The target was glutaredoxin from Pseudomonadota.

Target sequence: MTGVVIYSSDWCPYCMRAKQLLASKGVDYEEIRVDGEPAIRAEMTRKAGRTSVPQIWIGSTHVGGCDDLYALERAGKLDALLQNPA

Starting minibinder sequence: SLTRLDRAIIAELARILDRLIDTLRRRLARPGADKEYEEEILEQRMEREVKRVARRHGASRASERRVAAVMRARFQRRVLALDKEQ

Modelled complex:
Amino acid sequence: MTGVVIYSSDWCPYCMRAKQLLASKGVDYEEIRVDGEPAIRAEMTRKAGRTSVPQIWIGSTHVGGCDDLYALERAGKLDALLQNPA
Amino acid sequence: SLTRLDRAIIAELARILDRLIDTLRRRLARPGADKEYEEEILEQRMEREVKRVARRHGASRASERRVAAVMRARFQRRVLALDKEQ
Repeated sequence: MTGVVIYSSDWCPYCMRAKQLLASKGVDYEEIRVDGEPAIRAEMTRKAGRTSVPQIWIGSTHVGGCDDLYALERAGKLDALLQNPA
Repeated sequence: SLTRLDRAIIAELARILDRLIDTLRRRLARPGADKEYEEEILEQRMEREVKRVARRHGASRASERRVAAVMRARFQRRVLALDKEQ
């Protein structure tokens, strides 16, 4: 089963956008909120190499942010990754 | 459901949101603008404005939560719409 994780914040527009795509795929993703949690944001930064939300993993694959997730969808690669994560 | 007080607070916040979105548009039009930074600043500002205006009207915590949910959704939609214009 796909392990999908998204780091997000409440007011973030692109976090909302990324979650909409994942939800449209029927994915039961885990949301880790960074609001008021500097240790959690530091953990995300260490794992992603990026400081901004959202950050998305599918299995062990770091997809990136919202734009990266939608790029996979536009390329027709998101469904396969969700079904067969690396 | 929204109370009369909720709607009054939302009306005031909607005008503030309009001004903040206009500010964001102008800042993003500048050469070298950092979109993620500018959007994060406005997220924090909008969240603070919700608390400030609700408190000024003597809103309960429940009223503040209802108003915040409405304004968060509006903020997210407005920022995404603005980004599509760019």

All structures and binding outcomes here were computed, not measured.

The first mutant put methionine in place of the binder's Arg72 and isoleucine in place of Gln76, both on helix 3. Arg72 had rested against the target's Asp10 and Trp11, while Gln76 had hydrogen-bonded to the Asp10 backbone and touched target Trp11, Pro13 and Met16. When evaluated, the pair hurt predicted binding and was dropped. No reliable complex emerged, perhaps partly because isoleucine's side chain could not hydrogen-bond.

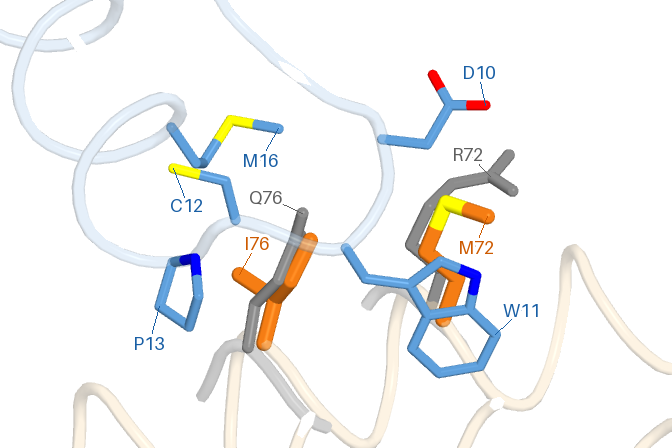
Isoleucine in place of Gln76 and methionine in place of Arg72 near target Asp10 and Trp11, with old side chains gray, new ones orange and target residues blue. Throughout, dashed lines are the polar contacts of just the one model drawn; some don't hold up in repeat predictions, and the text doesn't count them.

The next mutant had valine in place of Glu43, a helix 2 residue lying against target Trp11, and methionine in place of Gln76, the partner of target Asp10. Swapping these in left a weaker predicted binder, and neither was kept. Its placement was uncertain, so the contacts offered no explanation.

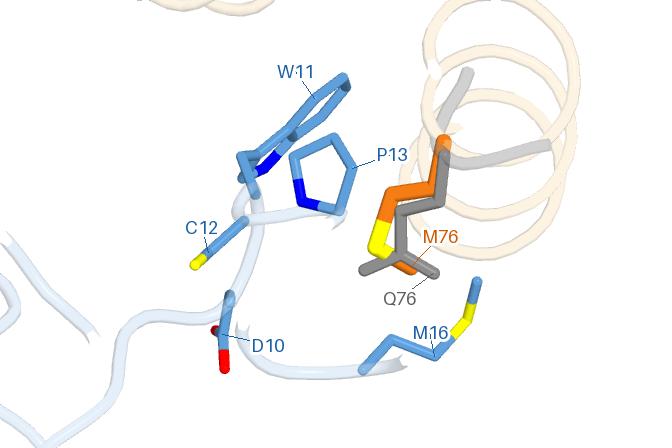
Methionine in place of Gln76, near target Asp10, Trp11 and Pro13.

On helix 2, aspartate went in place of Glu36, which had hydrogen-bonded to target Ser52, and glutamine in place of Glu40, which had grazed target Arg41. This mutant was predicted to engage the target about as tightly as the starting design, which was retained. Neither new residue held a lasting contact, suggesting that the old contacts had contributed little.

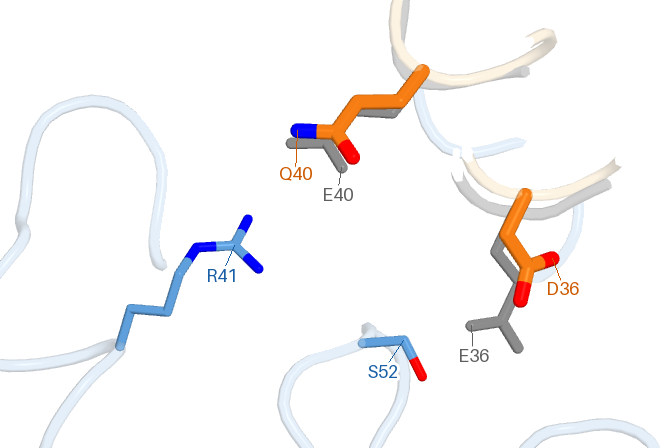
Aspartate in place of Glu36 and glutamine in place of Glu40, with target Arg41 and Ser52.

Leucine in place of Gln76 came with valine in place of Asp83, exchanging helix 3 residues that had hydrogen-bonded to target Asp10 and Tyr14, respectively. All told, the mutant was predicted to bind more weakly and was set aside. It had no dependable binding position, plausibly because nonpolar side chains could not replace those bonds.

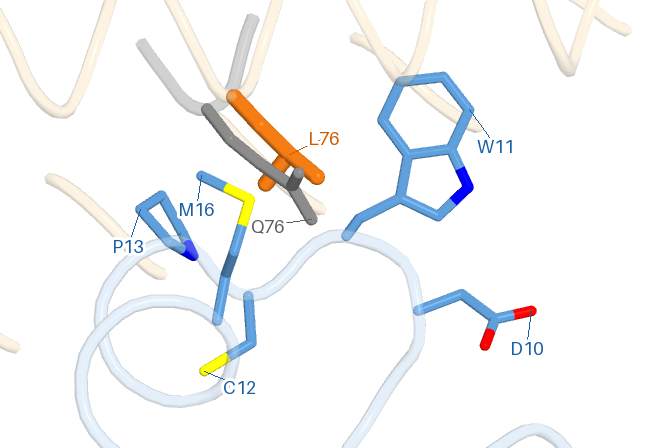
Leucine in place of Gln76, beside target Asp10, Pro13 and Met16.

Another mutant carried leucine in place of Glu47 and valine in place of Phe75, which had met target Trp11 from helices 2 and 3. Given these changes, the binder was expected to bind worse, and both were discarded. The complex was poorly defined; one possibility was that valine covered too little of the tryptophan ring.

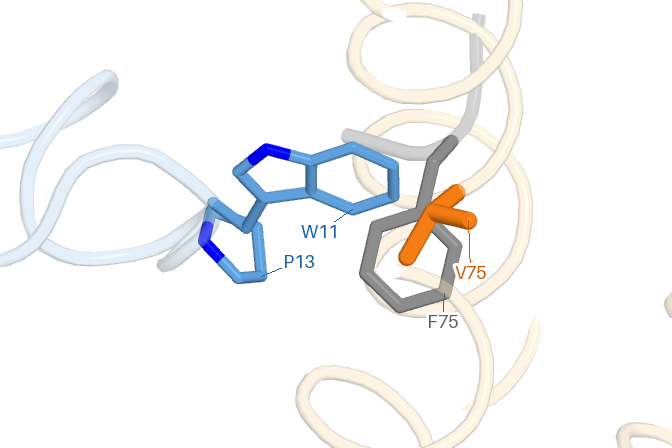
Valine in place of Phe75, with target Trp11 and Pro13.

Methionine in place of Glu43 and serine in place of Arg72 also altered neighbours of target Trp11. Predicted binding was impaired, so the starting design stood. No trustworthy arrangement was found, and the loss could not be assigned to either change.

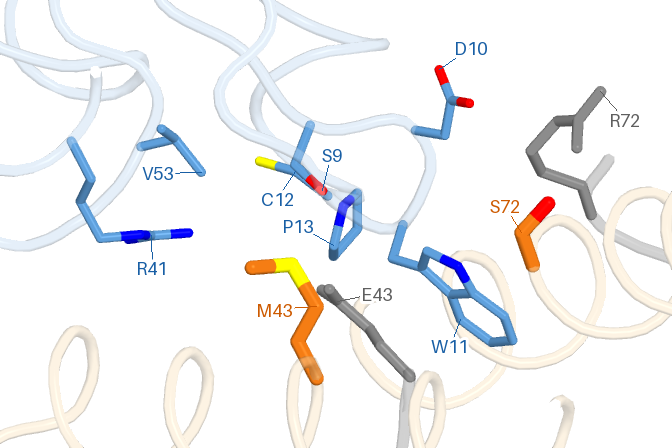
Methionine in place of Glu43 and serine in place of Arg72, around target Asp10 and Trp11.

Proline went in place of Arg15, on helix 1 and without a stable target contact, and alanine in place of Glu47, which had leaned on target Trp11. Evaluation showed that the pair hurt predicted binding, and it was dropped. The binder could not be placed reliably; proline may have disturbed its helix, or alanine may have left Trp11 less covered.

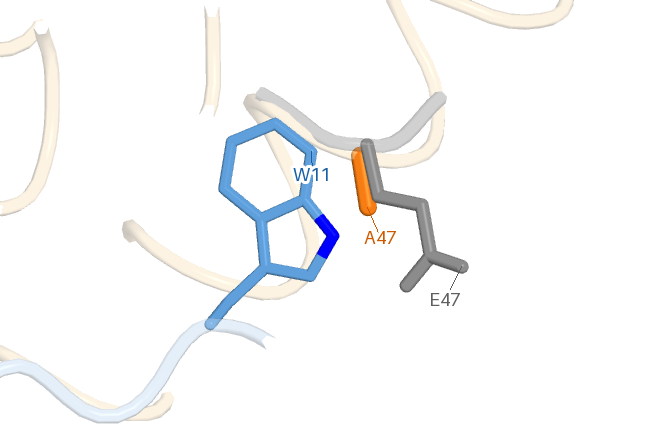
Alanine in place of Glu47, beside target Trp11.

Next came aspartate in place of Glu40 and serine in place of Glu43, shortening side chains that had brushed target Arg41 and pressed against target Trp11, respectively. Swapping them in gave a far stronger predicted binder, which became the best design so far. The binder shifted: Asp40 formed a salt bridge with Arg41 and touched target Ser52, while Ser43 only skimmed Trp11. Binder Glu36 reached target Tyr14 and hydrogen-bonded to the backbone of target Cys66, although helix 3 lost some packing. The shorter side chains may together have let helix 2 settle against the target's loops.

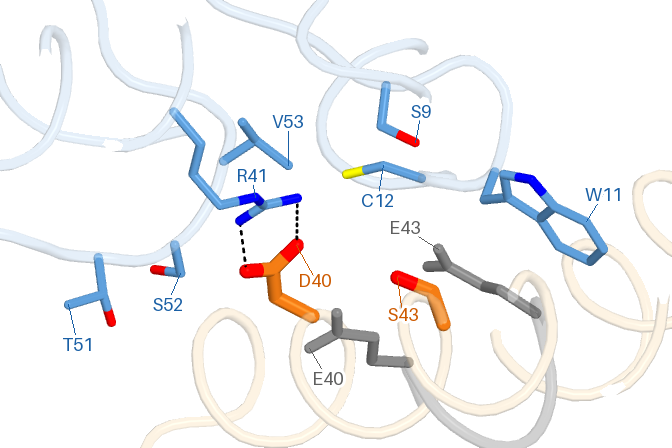
Aspartate in place of Glu40 and serine in place of Glu43, with target Trp11, Arg41 and Ser52.

On this background, tryptophan went in place of Arg72 and phenylalanine in place of Gln76, both of which had contacted target Asp10 and Trp11. The mutant was predicted to engage far less tightly than the best design so far and was rejected. Trp72 took over the hydrogen bond to the Asp10 backbone, and Phe76 lay against target Pro13 and Met16. These reasonable-looking contacts did not explain the loss.

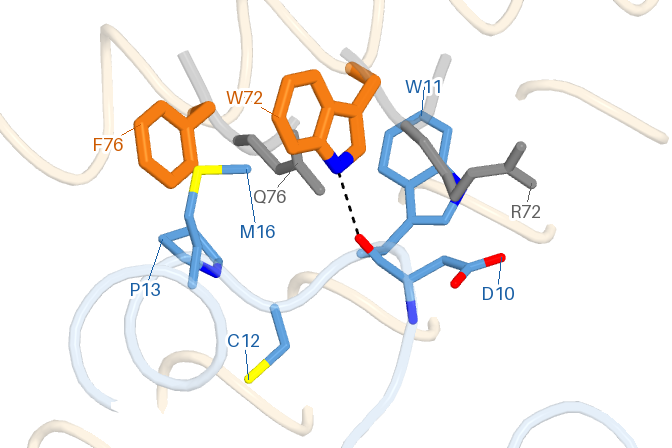
Phenylalanine in place of Gln76 and tryptophan in place of Arg72, near target Asp10, Trp11 and Met16.

Isoleucine in place of Val50, a helix 2 neighbour of target Trp11, was paired with serine in place of Asp83, which had hydrogen-bonded to target Tyr14 and formed a salt bridge with target Arg17. Overall, this mutant was predicted to bind far more weakly and was not kept. Ile50 still met Trp11, but Ser83 scarcely reached Tyr14, making the lost polar contacts the likelier cause.

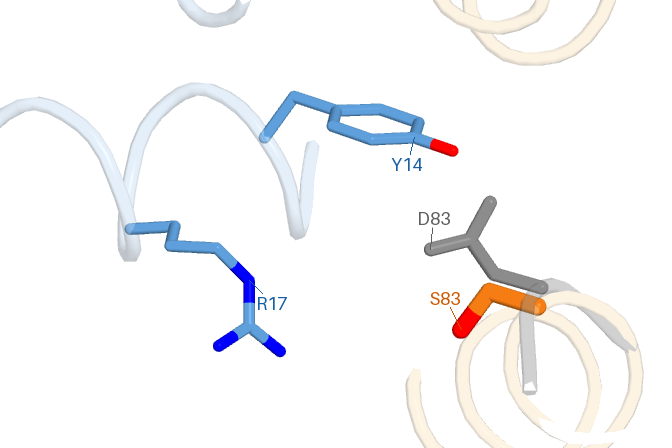
Serine in place of Asp83, with target Tyr14 and Arg17.

Methionine went in place of Glu39, which had touched target Cys12, Pro13 and Tyr14 from helix 2, and alanine in place of Leu80, which had touched Pro13 from helix 3. So changed, the binder was expected to bind about the same, and neither change was adopted. Met39 retained Pro13 and Tyr14, while Ala80 fell out of contact, suggesting that the leucine's packing was dispensable here.

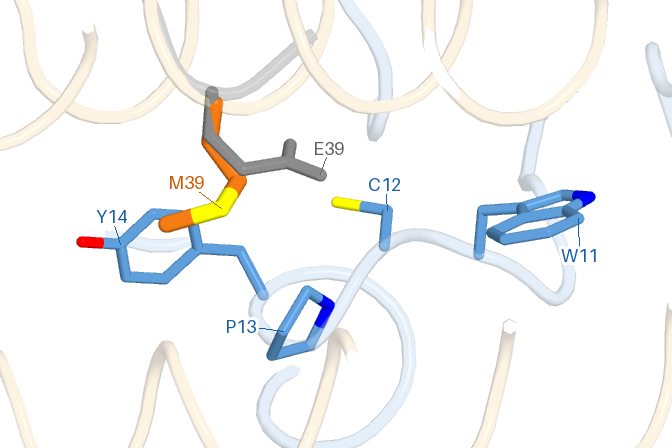
Methionine in place of Glu39, near target Cys12, Pro13 and Tyr14.

Lysine in place of Glu39, beside target Pro13 and Tyr14, accompanied leucine in place of Asp40, the partner of target Arg41. Predicted binding was greatly impaired, and the pair was discarded. No convincing complex formed, possibly because leucine could not sustain the salt bridge.

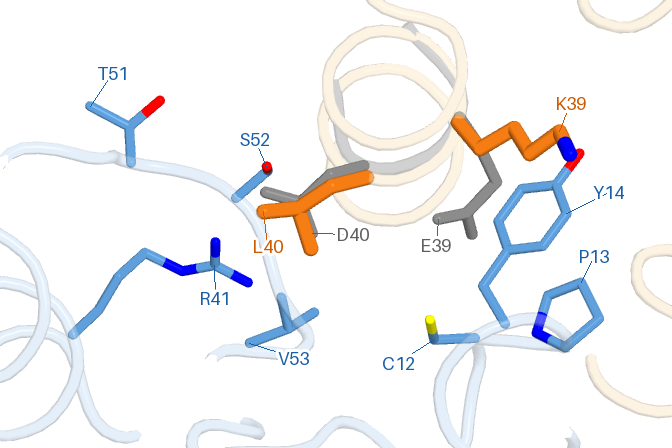
Leucine in place of Asp40 and lysine in place of Glu39, overlaid on the earlier design's pose with target Tyr14 and Arg41.

Isoleucine was then tried in place of Asp40, with methionine in place of Lys35, a helix 2 residue that had touched target Tyr14 and paired with target Asp67. On evaluation, these changes hurt predicted binding badly and were dropped. The geometry was uncertain, but removing the charged partners of target Arg41 and Asp67 was a plausible cause.

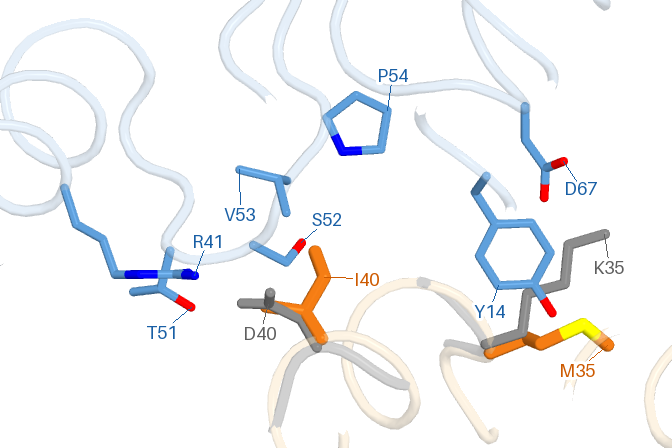
Isoleucine in place of Asp40 and methionine in place of Lys35, overlaid on the earlier design's pose with target Tyr14, Arg41 and Asp67.

On helix 3, tryptophan went in place of Phe75, which had lain against target Trp11, and alanine in place of Arg77, which had no persistent target contact. The swap left a stronger predicted binder, and both changes were carried forward. Trp75 still met Trp11, and Ala77 stayed clear of the target. The larger ring may have fitted better, though its effect was not isolated.

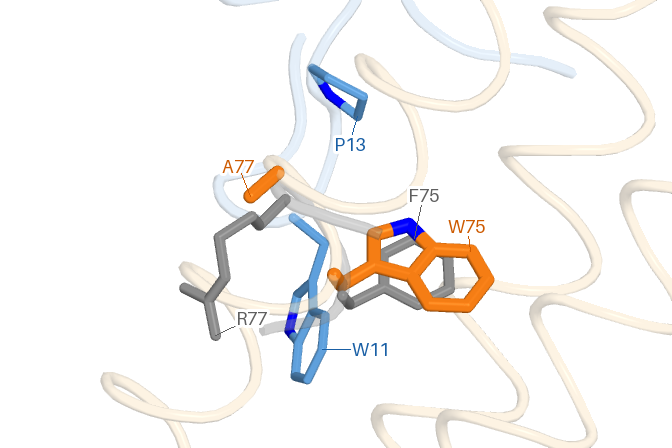
Tryptophan in place of Phe75 and alanine in place of Arg77, with target Trp11 and Pro13.

On helix 2, alanine went in place of Glu39, then touching target Pro13 and Tyr14, and glutamate in place of Arg45, which lacked a regular target partner. This mutant was predicted to engage more tightly than the best design so far and replaced it. Ala39 kept the Tyr14 contact, while Glu45 made no lasting one. Binder Tyr37 reached target Ser52, and Asp40 gained a hydrogen bond to the backbone of target Val53. The small alanine may have allowed a closer approach, although Glu45 could also have contributed.

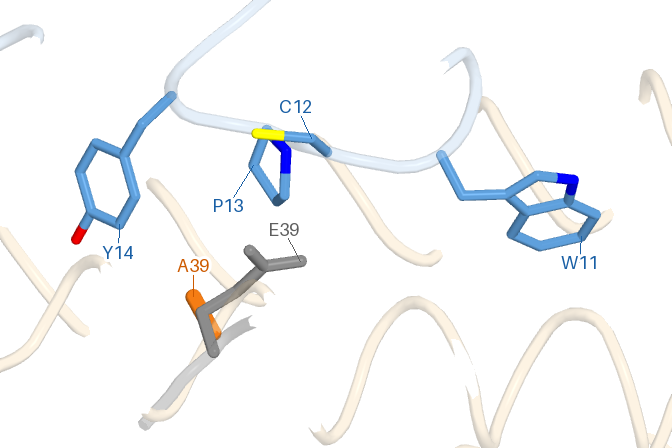
Alanine in place of Glu39, near target Pro13 and Tyr14.

Proline in place of Glu36 came with asparagine in place of Tyr37. Glu36 had hydrogen-bonded to the target backbone at Cys66 and Asp67, and Tyr37 had rested on target Ser52. All told, the mutant was predicted to bind far more weakly and was rejected. Asn37 hydrogen-bonded to target Thr51, but Pro36 made only glancing contacts, and binder Lys35 lost its salt bridge to Asp67. Proline probably loosened this end of helix 2 from the target.

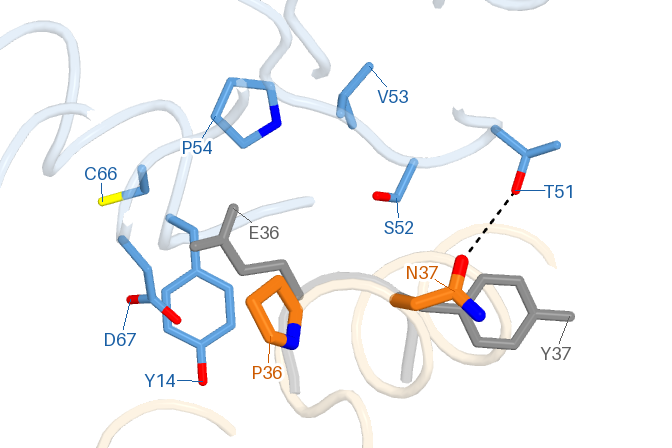
Proline in place of Glu36 and asparagine in place of Tyr37, with target Thr51, Ser52, Cys66 and Asp67.

The best design overall carried Ala39, Asp40, Ser43, Glu45, Trp75 and Ala77. Its interface was modelled with confidence, and its predicted binding was far better than the starting design's.

Final sequence: SLTRLDRAIIAELARILDRLIDTLRRRLARPGADKEYEADILSQEMEREVKRVARRHGASRASERRVAAVMRARWQARVLALDKEQ

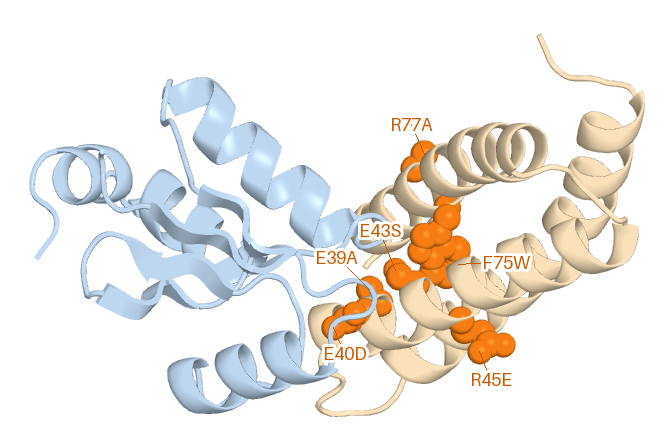
The whole final complex, with the target pale blue, the binder pale orange and side chains that differ from the start as orange spheres.

The predictions favored a binder that surrounded target Trp11 with a large aromatic residue at position 75, supported by Met46, Glu47, Val50, Met71 and Arg72. Along helix 2, they favored small side chains at 39 and 43, aspartate at 40 for target Arg41 and Val53, lysine at 35 for target Asp67, and glutamate at 36 for the backbone around target Cys66. Along helix 3, they favored glutamine at 76 for the backbone of target Asp10, and aspartate at 83 for target Tyr14 and Arg17. They argued against nonpolar residues at 40 or 76, proline at 15 or 36, and replacing Glu47, Arg72 or Asp83, although each of these warnings rested on changes made in pairs.